A histidine on a loop of YhbY, between a leucine and a proline, marked the site explored here. YhbY is an RNA-binding protein involved in ribosome assembly in Gammaproteobacteria, and the binder was a nanobody of 116 residues. Every structure and binding effect described was computed, not measured.

Target sequence: MELNGKQKRHLRGLGHELHPLVTIAGKGLSESVLAELDQTLEHHELIKVKISAGERDEKKALIAEMVEKSKATLVQTIGHTALLYRKAQQPKLQVPKK

Starting nanobody: EVQLQASGGGLVQAGGSLRLSCAASRSLSDLYLMGWYRQAPGKQRELVASIFIDGSTYYPDSVKGRFAISRDNAENTVYLQMNSLKPEDTAVYYCNTLDFRQRDFWGQGTQVTVSS

Backbone model:
Amino acid sequence: MELNGKQKRHLRGLGHELHPLVTIAGKGLSESVLAELDQTLEHHELIKVKISAGERDEKKALIAEMVEKSKATLVQTIGHTALLYRKAQQPKLQVPKK
Amino acid sequence: EVQLQASGGGLVQAGGSLRLSCAASRSLSDLYLMGWYRQAPGKQRELVASIFIDGSTYYPDSVKGRFAISRDNAENTVYLQMNSLKPEDTAVYYCNTLDFRQRDFWGQGTQVTVSS
């Protein structure tokens, strides 16, 4: 799902006060972590993920892999957190149109 | 640590209206998302309305235009106004909330029965 700038701003506002729900350690994305991420995205749609990677390049690579494998959209990255969105089969939130 | 008390269910004729209430034990400003779900016998539980902390709402197509979710922060209560009710709306209705840690809390169900 592709999001425009207005849609991302809306999601950033909703996610502002959320606490991280999933933590990804520097050892990467195991099958069990990806399954947890998939279930968490399907249940909540908009989640924060904490990334415990040491170097900036390692963090970027881990975020890219996470986004690709979860098929989520990266809404925001701030420090060591990433805000991810994926529309569920039974959606809970409405993303603004246009 | 959030307790929800749902009420307002009952028997109503098709075409009628009913308003459900869900009283929360905490301030609604501490809750990220509140919603109503329903479950008919032999079916999976499904979402019928949600309202986020910013006031934005969602409805699936099956109830869109007929159901309205709202909240009263002074009373710590969320409402579901159900209009133009149909026999297929018959179900047990549950309210649900997520705090900012996205932990789920569920109320007890309230029965809604729509007669033809």

Numbering runs sequentially along each chain, without an antibody scheme. Each round edited the incumbent, the best design up to that point, and was judged against it.

## Round 1: positions 33 and 54

The variant with L to A at position 33 and D to N at position 54, modelled with the target, was seemingly a much stronger binder. The starting nanobody had no reliable placement, whereas this one docked. Yet its A33, in CDR1, made no lasting contact, and its N54, in CDR2, only grazed target H10 and L14. Removing bulk or negative charge may have helped, but neither edit could be credited alone. Both were carried forward.

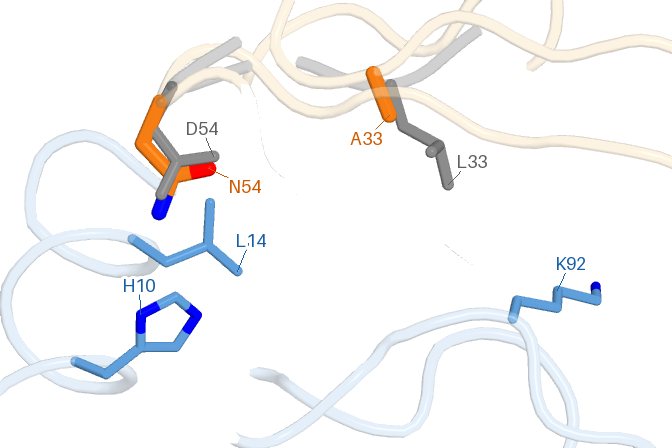
L to A at position 33 and D to N at position 54 near target H10, L14 and K92, with old side chains gray, new ones orange and target residues blue. In every panel, a dashed line is a polar contact in that particular model; the text follows the consensus of the predictions, so the two can differ.

## Round 2: position 100

Where F to H was made at position 100, predicted affinity slipped. In CDR3, the phenylalanine had rested on target E17 and L18. Histidine kept the backbone hydrogen bond to target H19, packed on that residue and bonded to the E17 backbone, but gave up the old packing.

Elsewhere, binder Y32 bonded to the target L14 backbone and joined binder I53 against target E17, while binder F52 lost target K92. The new polar contacts apparently did not repay the lost packing, and the incumbent stayed.

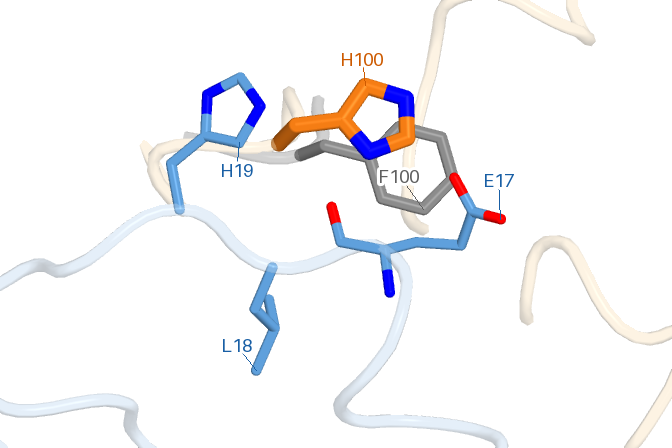
F to H at position 100, beside target E17, L18 and H19.

## Round 3: position 32

With Y to F at position 32, the modelled association improved. Both rings sat on target L14 and L18 from CDR1, and binder N54 now packed properly on L14. A pair of leucines offers a hydroxyl little, so removing it plausibly made a better hydrophobic match. This became the incumbent, carrying A33, N54 and F32.

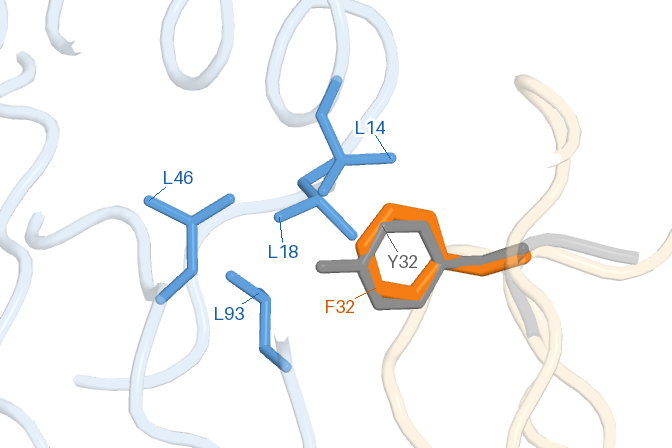
Y to F at position 32, among target L14, L18, L46 and L93.

## Round 4: position 102

If Q to G was introduced at position 102, binding was predicted to weaken greatly. This CDR3 glutamine had lain against target L18, L21 and H44 and hydrogen-bonded to the backbone of L46. Glycine has neither the reach nor the amide, and probably loosened the loop too. No dependable complex emerged, and glutamine stayed.

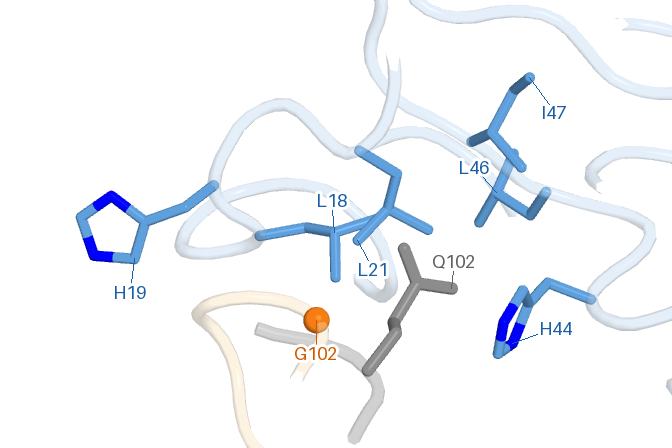
Q to G at position 102, near target L18, L21, H44 and L46.

## Round 5: positions 52 and 102

The variant with F to G at position 52 and Q to T at position 102 was, in the model, a far weaker binder, with no settled placement. Glycine removed a CDR2 ring that bridged target L14, K92 and L93. Threonine is polar but probably too short to reach the target L46 backbone. Either loss might have sufficed, and neither edit was kept.

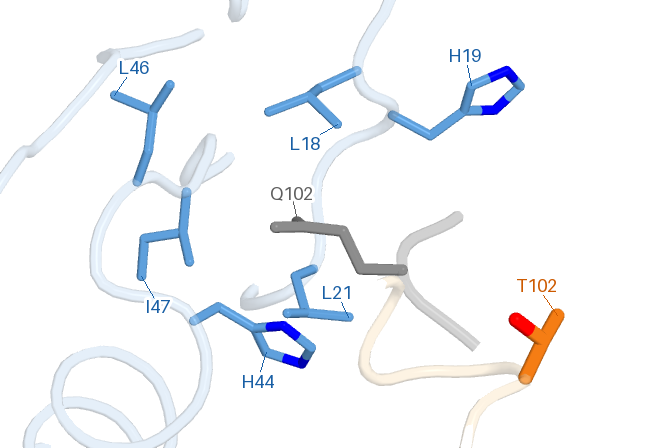
Q to T at position 102, overlaid on the incumbent's pose near target L18, L21, H44 and L46.

## Round 6: position 56

Where S to R was made at position 56, computed affinity fell steeply. The CDR2 serine had only brushed target H10, so lost contacts hardly explained why the docking became uncertain. A long, positively charged side chain may have been hard to accommodate there. Serine remained.

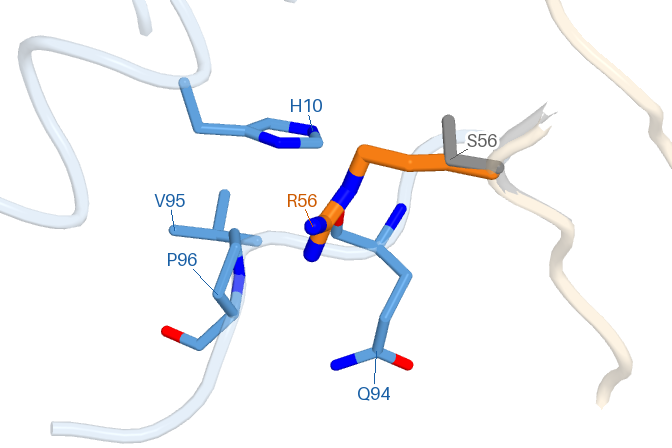
S to R at position 56, overlaid on the incumbent's pose near target H10, Q94, V95 and P96.

## Round 7: positions 28 and 104

With L to I at position 28 and D to S at position 104, the predicted association deteriorated badly, leaving no trustworthy pose. Binder L28, in CDR1, had no regular target contact, while D104, in CDR3, had hydrogen-bonded to target H43. The shorter, uncharged serine was the likelier cause, though isoleucine could have reshaped CDR1. Both were discarded.

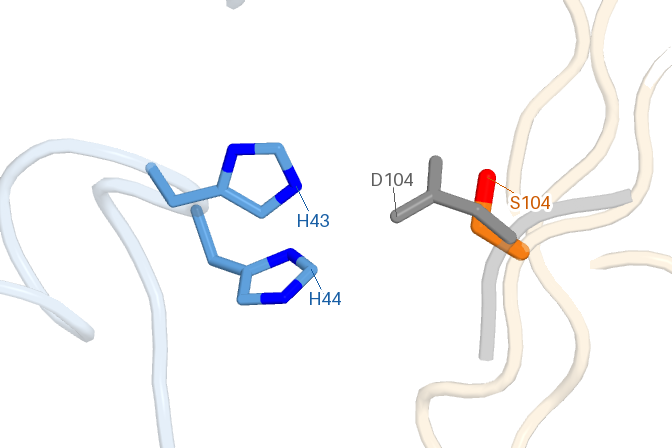
D to S at position 104, overlaid on the incumbent's pose beside target H43 and H44.

## Round 8: positions 100 and 101

If F to L at position 100 and R to A at position 101 were introduced, binding was expected to weaken sharply. The leucine kept the backbone bond to target H19 and packed on E17 and H19, but left L18. Arginine had leaned on target H19, whereas alanine merely skimmed H19 and L21.

Binder Y58 gained a bond to the target P91 backbone, but binder S50 and F52 both let go of target K92. Trimming CDR3 seemed to have disturbed the wider fit, and the incumbent stood.

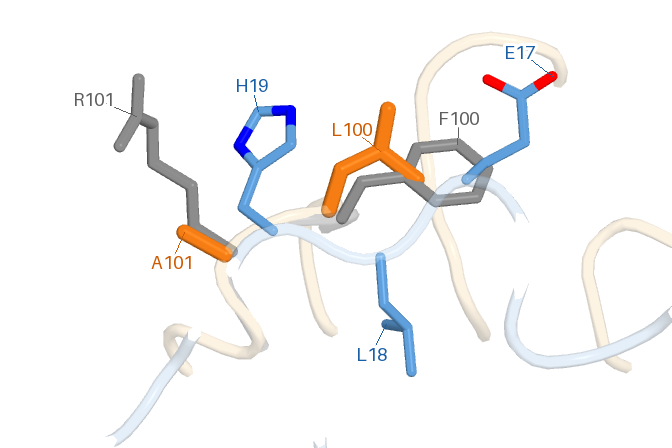
F to L at position 100 and R to A at position 101, beside target E17, L18 and H19.

## Round 9: positions 32 and 50

The variant with F to L at position 32 and S to D at position 50 was predicted to bind much more weakly and could not be placed reliably. Leucine offered less flat surface to target L14 and L18. The CDR2 serine had bonded to the backbone of target K92, and aspartate, though seemingly suited to a nearby lysine, cannot donate a hydrogen bond as a hydroxyl can. Neither edit was retained.

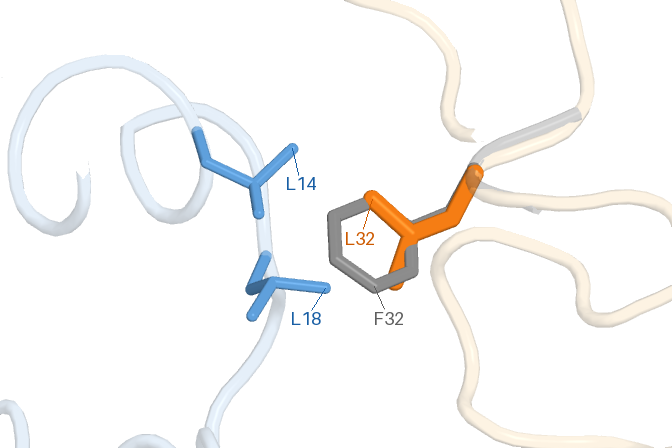
F to L at position 32, overlaid on the incumbent's pose against target L14 and L18.

## Round 10: positions 100 and 104

Where F to M at position 100 and D to S at position 104 were made, modelled affinity dropped a long way, and the docking was unresolved. Flexible methionine replaced the ring on target E17 and L18, while serine again replaced the partner of target H43. Their shares could not be separated, and both were dropped.

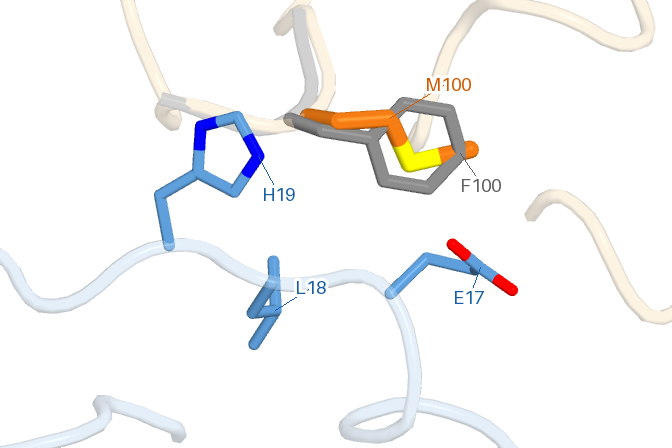
F to M at position 100, near target E17, L18 and H19.

## Round 11: position 32

With F to I at position 32, the computed association deteriorated severely, and no convincing complex formed. Hydrophobicity alone was evidently not enough for target L14 and L18. Both tyrosine and phenylalanine had packed there, suggesting that a flat ring spanned the pair better than a short, branched chain. Phenylalanine stayed.

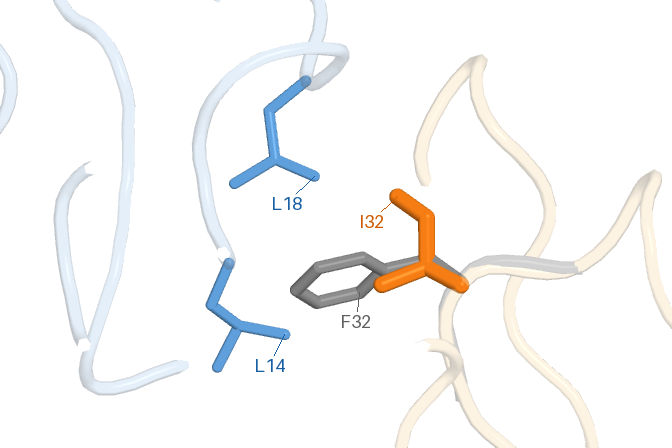
F to I at position 32, overlaid on the incumbent's pose against target L14 and L18.

## Round 12: positions 58 and 101

If Y to L at position 58 and R to G at position 101 were introduced, predicted binding weakened drastically. The CDR2 tyrosine had stretched along target P91, K92, L93 and Q94, a span leucine probably could not cover. Glycine also removed the side chain resting on target H19. The variant had no secure pose and was set aside.

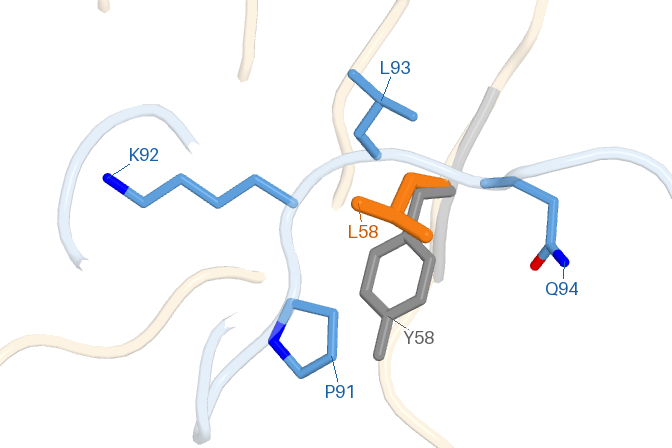
Y to L at position 58, overlaid on the incumbent's pose along target P91 to Q94.

## Round 13: positions 52 and 102

The variant with F to Y at position 52 and Q to G at position 102 was a far weaker binder in the prediction, again without a clear placement. Glycine alone had done as much in round 4, so this said little about adding a hydroxyl near target L14, K92 and L93. The incumbent was unchanged.

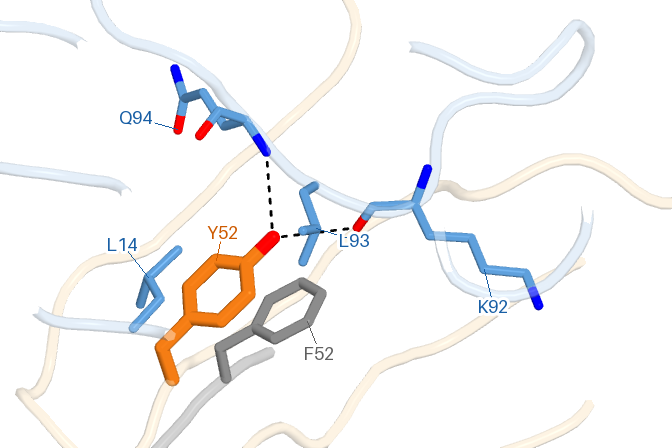
F to Y at position 52, near target L14, K92, L93 and Q94.

## Round 14: positions 54 and 58

Where N to T at position 54 and Y to F at position 58 were made, predicted affinity fell heavily. Threonine still packed on target L14, and phenylalanine still lined target P91 to Q94. The only contact lost was between binder F52 and target K92, which did not readily explain so large a drop. Both edits were rejected.

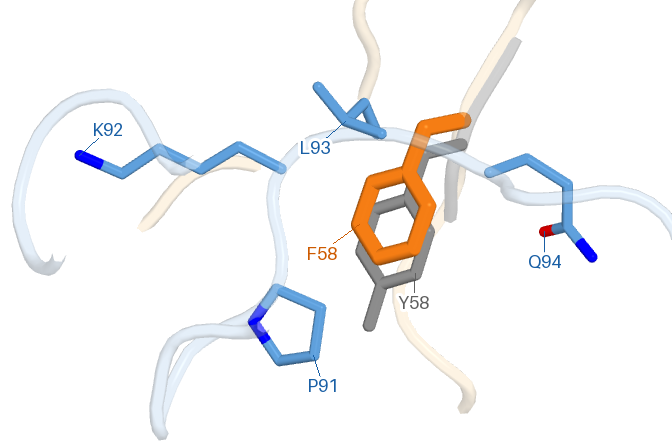
Y to F at position 58, along target P91 to Q94.

## Round 15: positions 58 and 100

With Y to R at position 58 and F to T at position 100, the modelled association became much poorer and the pose uncertain. Arginine put a positive charge where a ring had lain beside target K92, and threonine offered little to cover target E17 and L18. Losing both aromatic surfaces probably cost too much, and the incumbent remained.

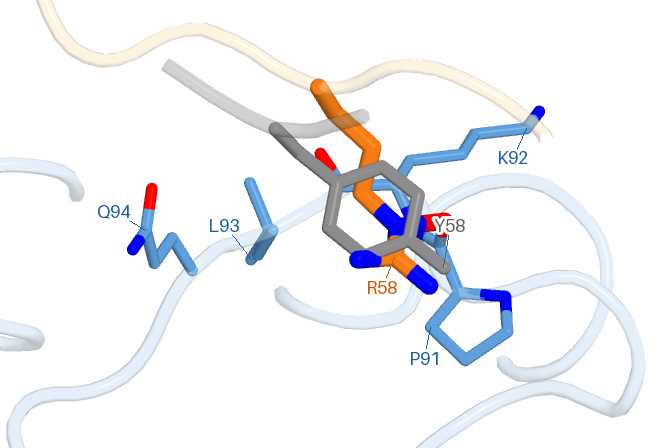
Y to R at position 58, near target P91 to Q94.

## Round 16: positions 32 and 52

If F to P at position 32 and F to H at position 52 were introduced, binding was expected to weaken profoundly. Both phenylalanines had pressed on target L14. Proline may have distorted CDR1 as well as removing a ring, while histidine was smaller and more polar for a spot beside target L93. No credible docking resulted, and neither edit was kept.

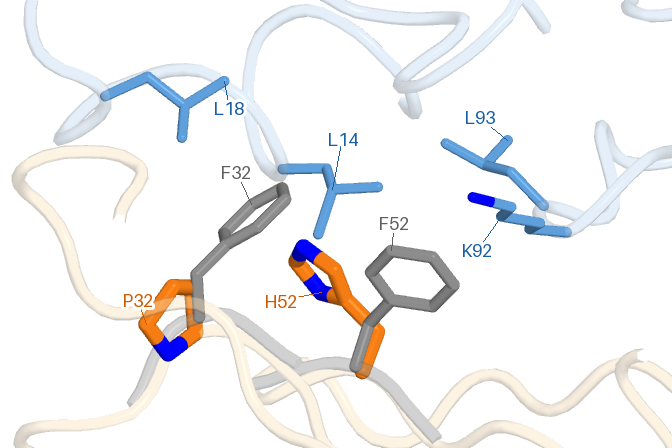
F to P at position 32 and F to H at position 52, overlaid on the incumbent's pose near target L14, L18, K92 and L93.

## Round 17: positions 58 and 98

The variant with Y to L at position 58 and L to F at position 98 was modelled as a much weaker binder, with no firm placement. It again lacked the ring along target P91 to Q94, and phenylalanine may have crowded target H44, where the CDR3 leucine had fitted. Neither edit was tested alone, and both were discarded.

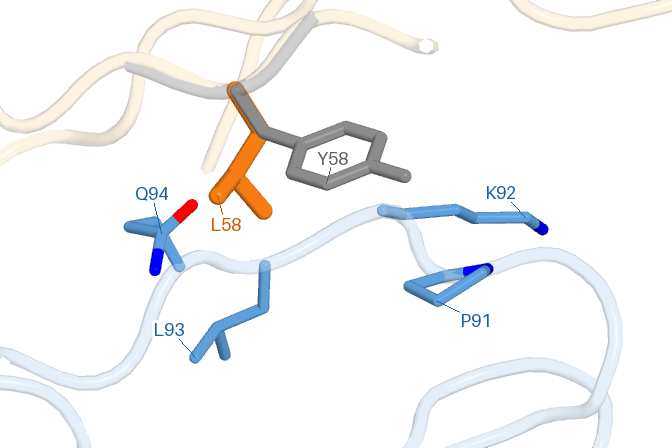
Y to L at position 58, overlaid on the incumbent's pose beside target P91 to Q94.

## Round 18: position 52

Where F to L was made at position 52, computed affinity fell markedly. Leucine still reached target L14 and L93 but missed K92. The ring's breadth therefore seemed to matter, presumably because it also covered the lysine's aliphatic stem. Phenylalanine stayed.

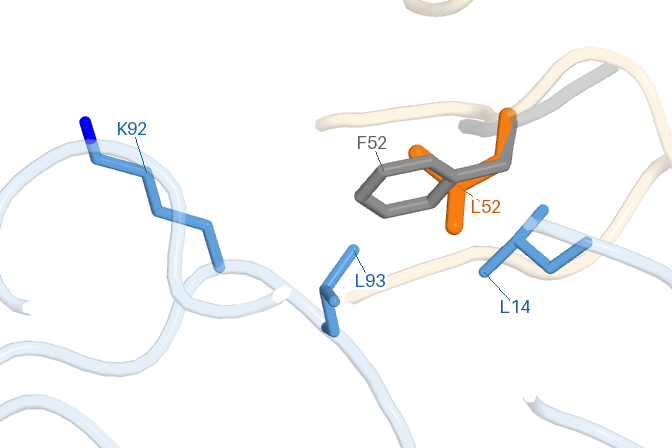
F to L at position 52, among target L14, K92 and L93.

## What the target wanted

The best design was the round 3 variant, with Y to F at position 32, L to A at position 33 and D to N at position 54. It had a confidently modelled interface and was predicted to bind far better than the start.

Final nanobody: EVQLQASGGGLVQAGGSLRLSCAASRSLSDLFAMGWYRQAPGKQRELVASIFINGSTYYPDSVKGRFAISRDNAENTVYLQMNSLKPEDTAVYYCNTLDFRQRDFWGQGTQVTVSS

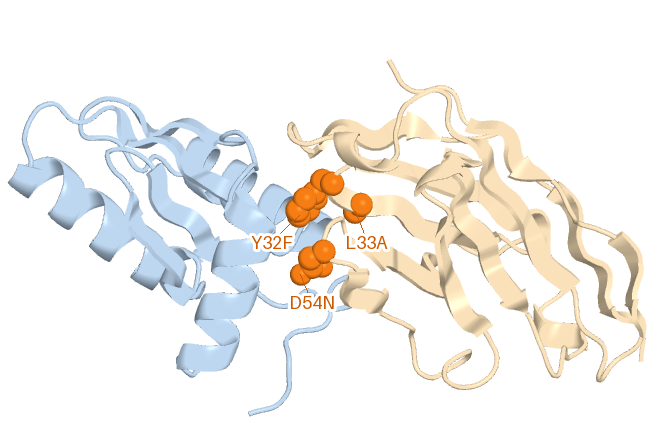
The whole final complex, with the target pale blue, the binder pale orange and side chains that differ from the start as orange spheres.

The predictions favored aromatic rings over the target's leucines: binder F32 on L14 and L18, F52 across L14, K92 and L93, and F100 on E17 and L18. Binder Y58 covered the target's P91 to Q94 loop, and framework L47 also packed on target K92, a residue whose contact with F52 vanished in several weaker variants.

Around these, the models favored well-placed polar groups, above all the long amide of binder Q102 reaching the target L46 backbone. Binder S50 bonded to the target K92 backbone and D104 to target H43, while binder R101 and L98 rested on target H19 and H44. The preferences at those four positions, at 58, and for A33 and N54 came only from paired edits and were less certain.

The clearest things to avoid, by these predictions, were a branched aliphatic residue in place of the ring at 32 or 52, histidine at 100, glycine at 102 and arginine at 56.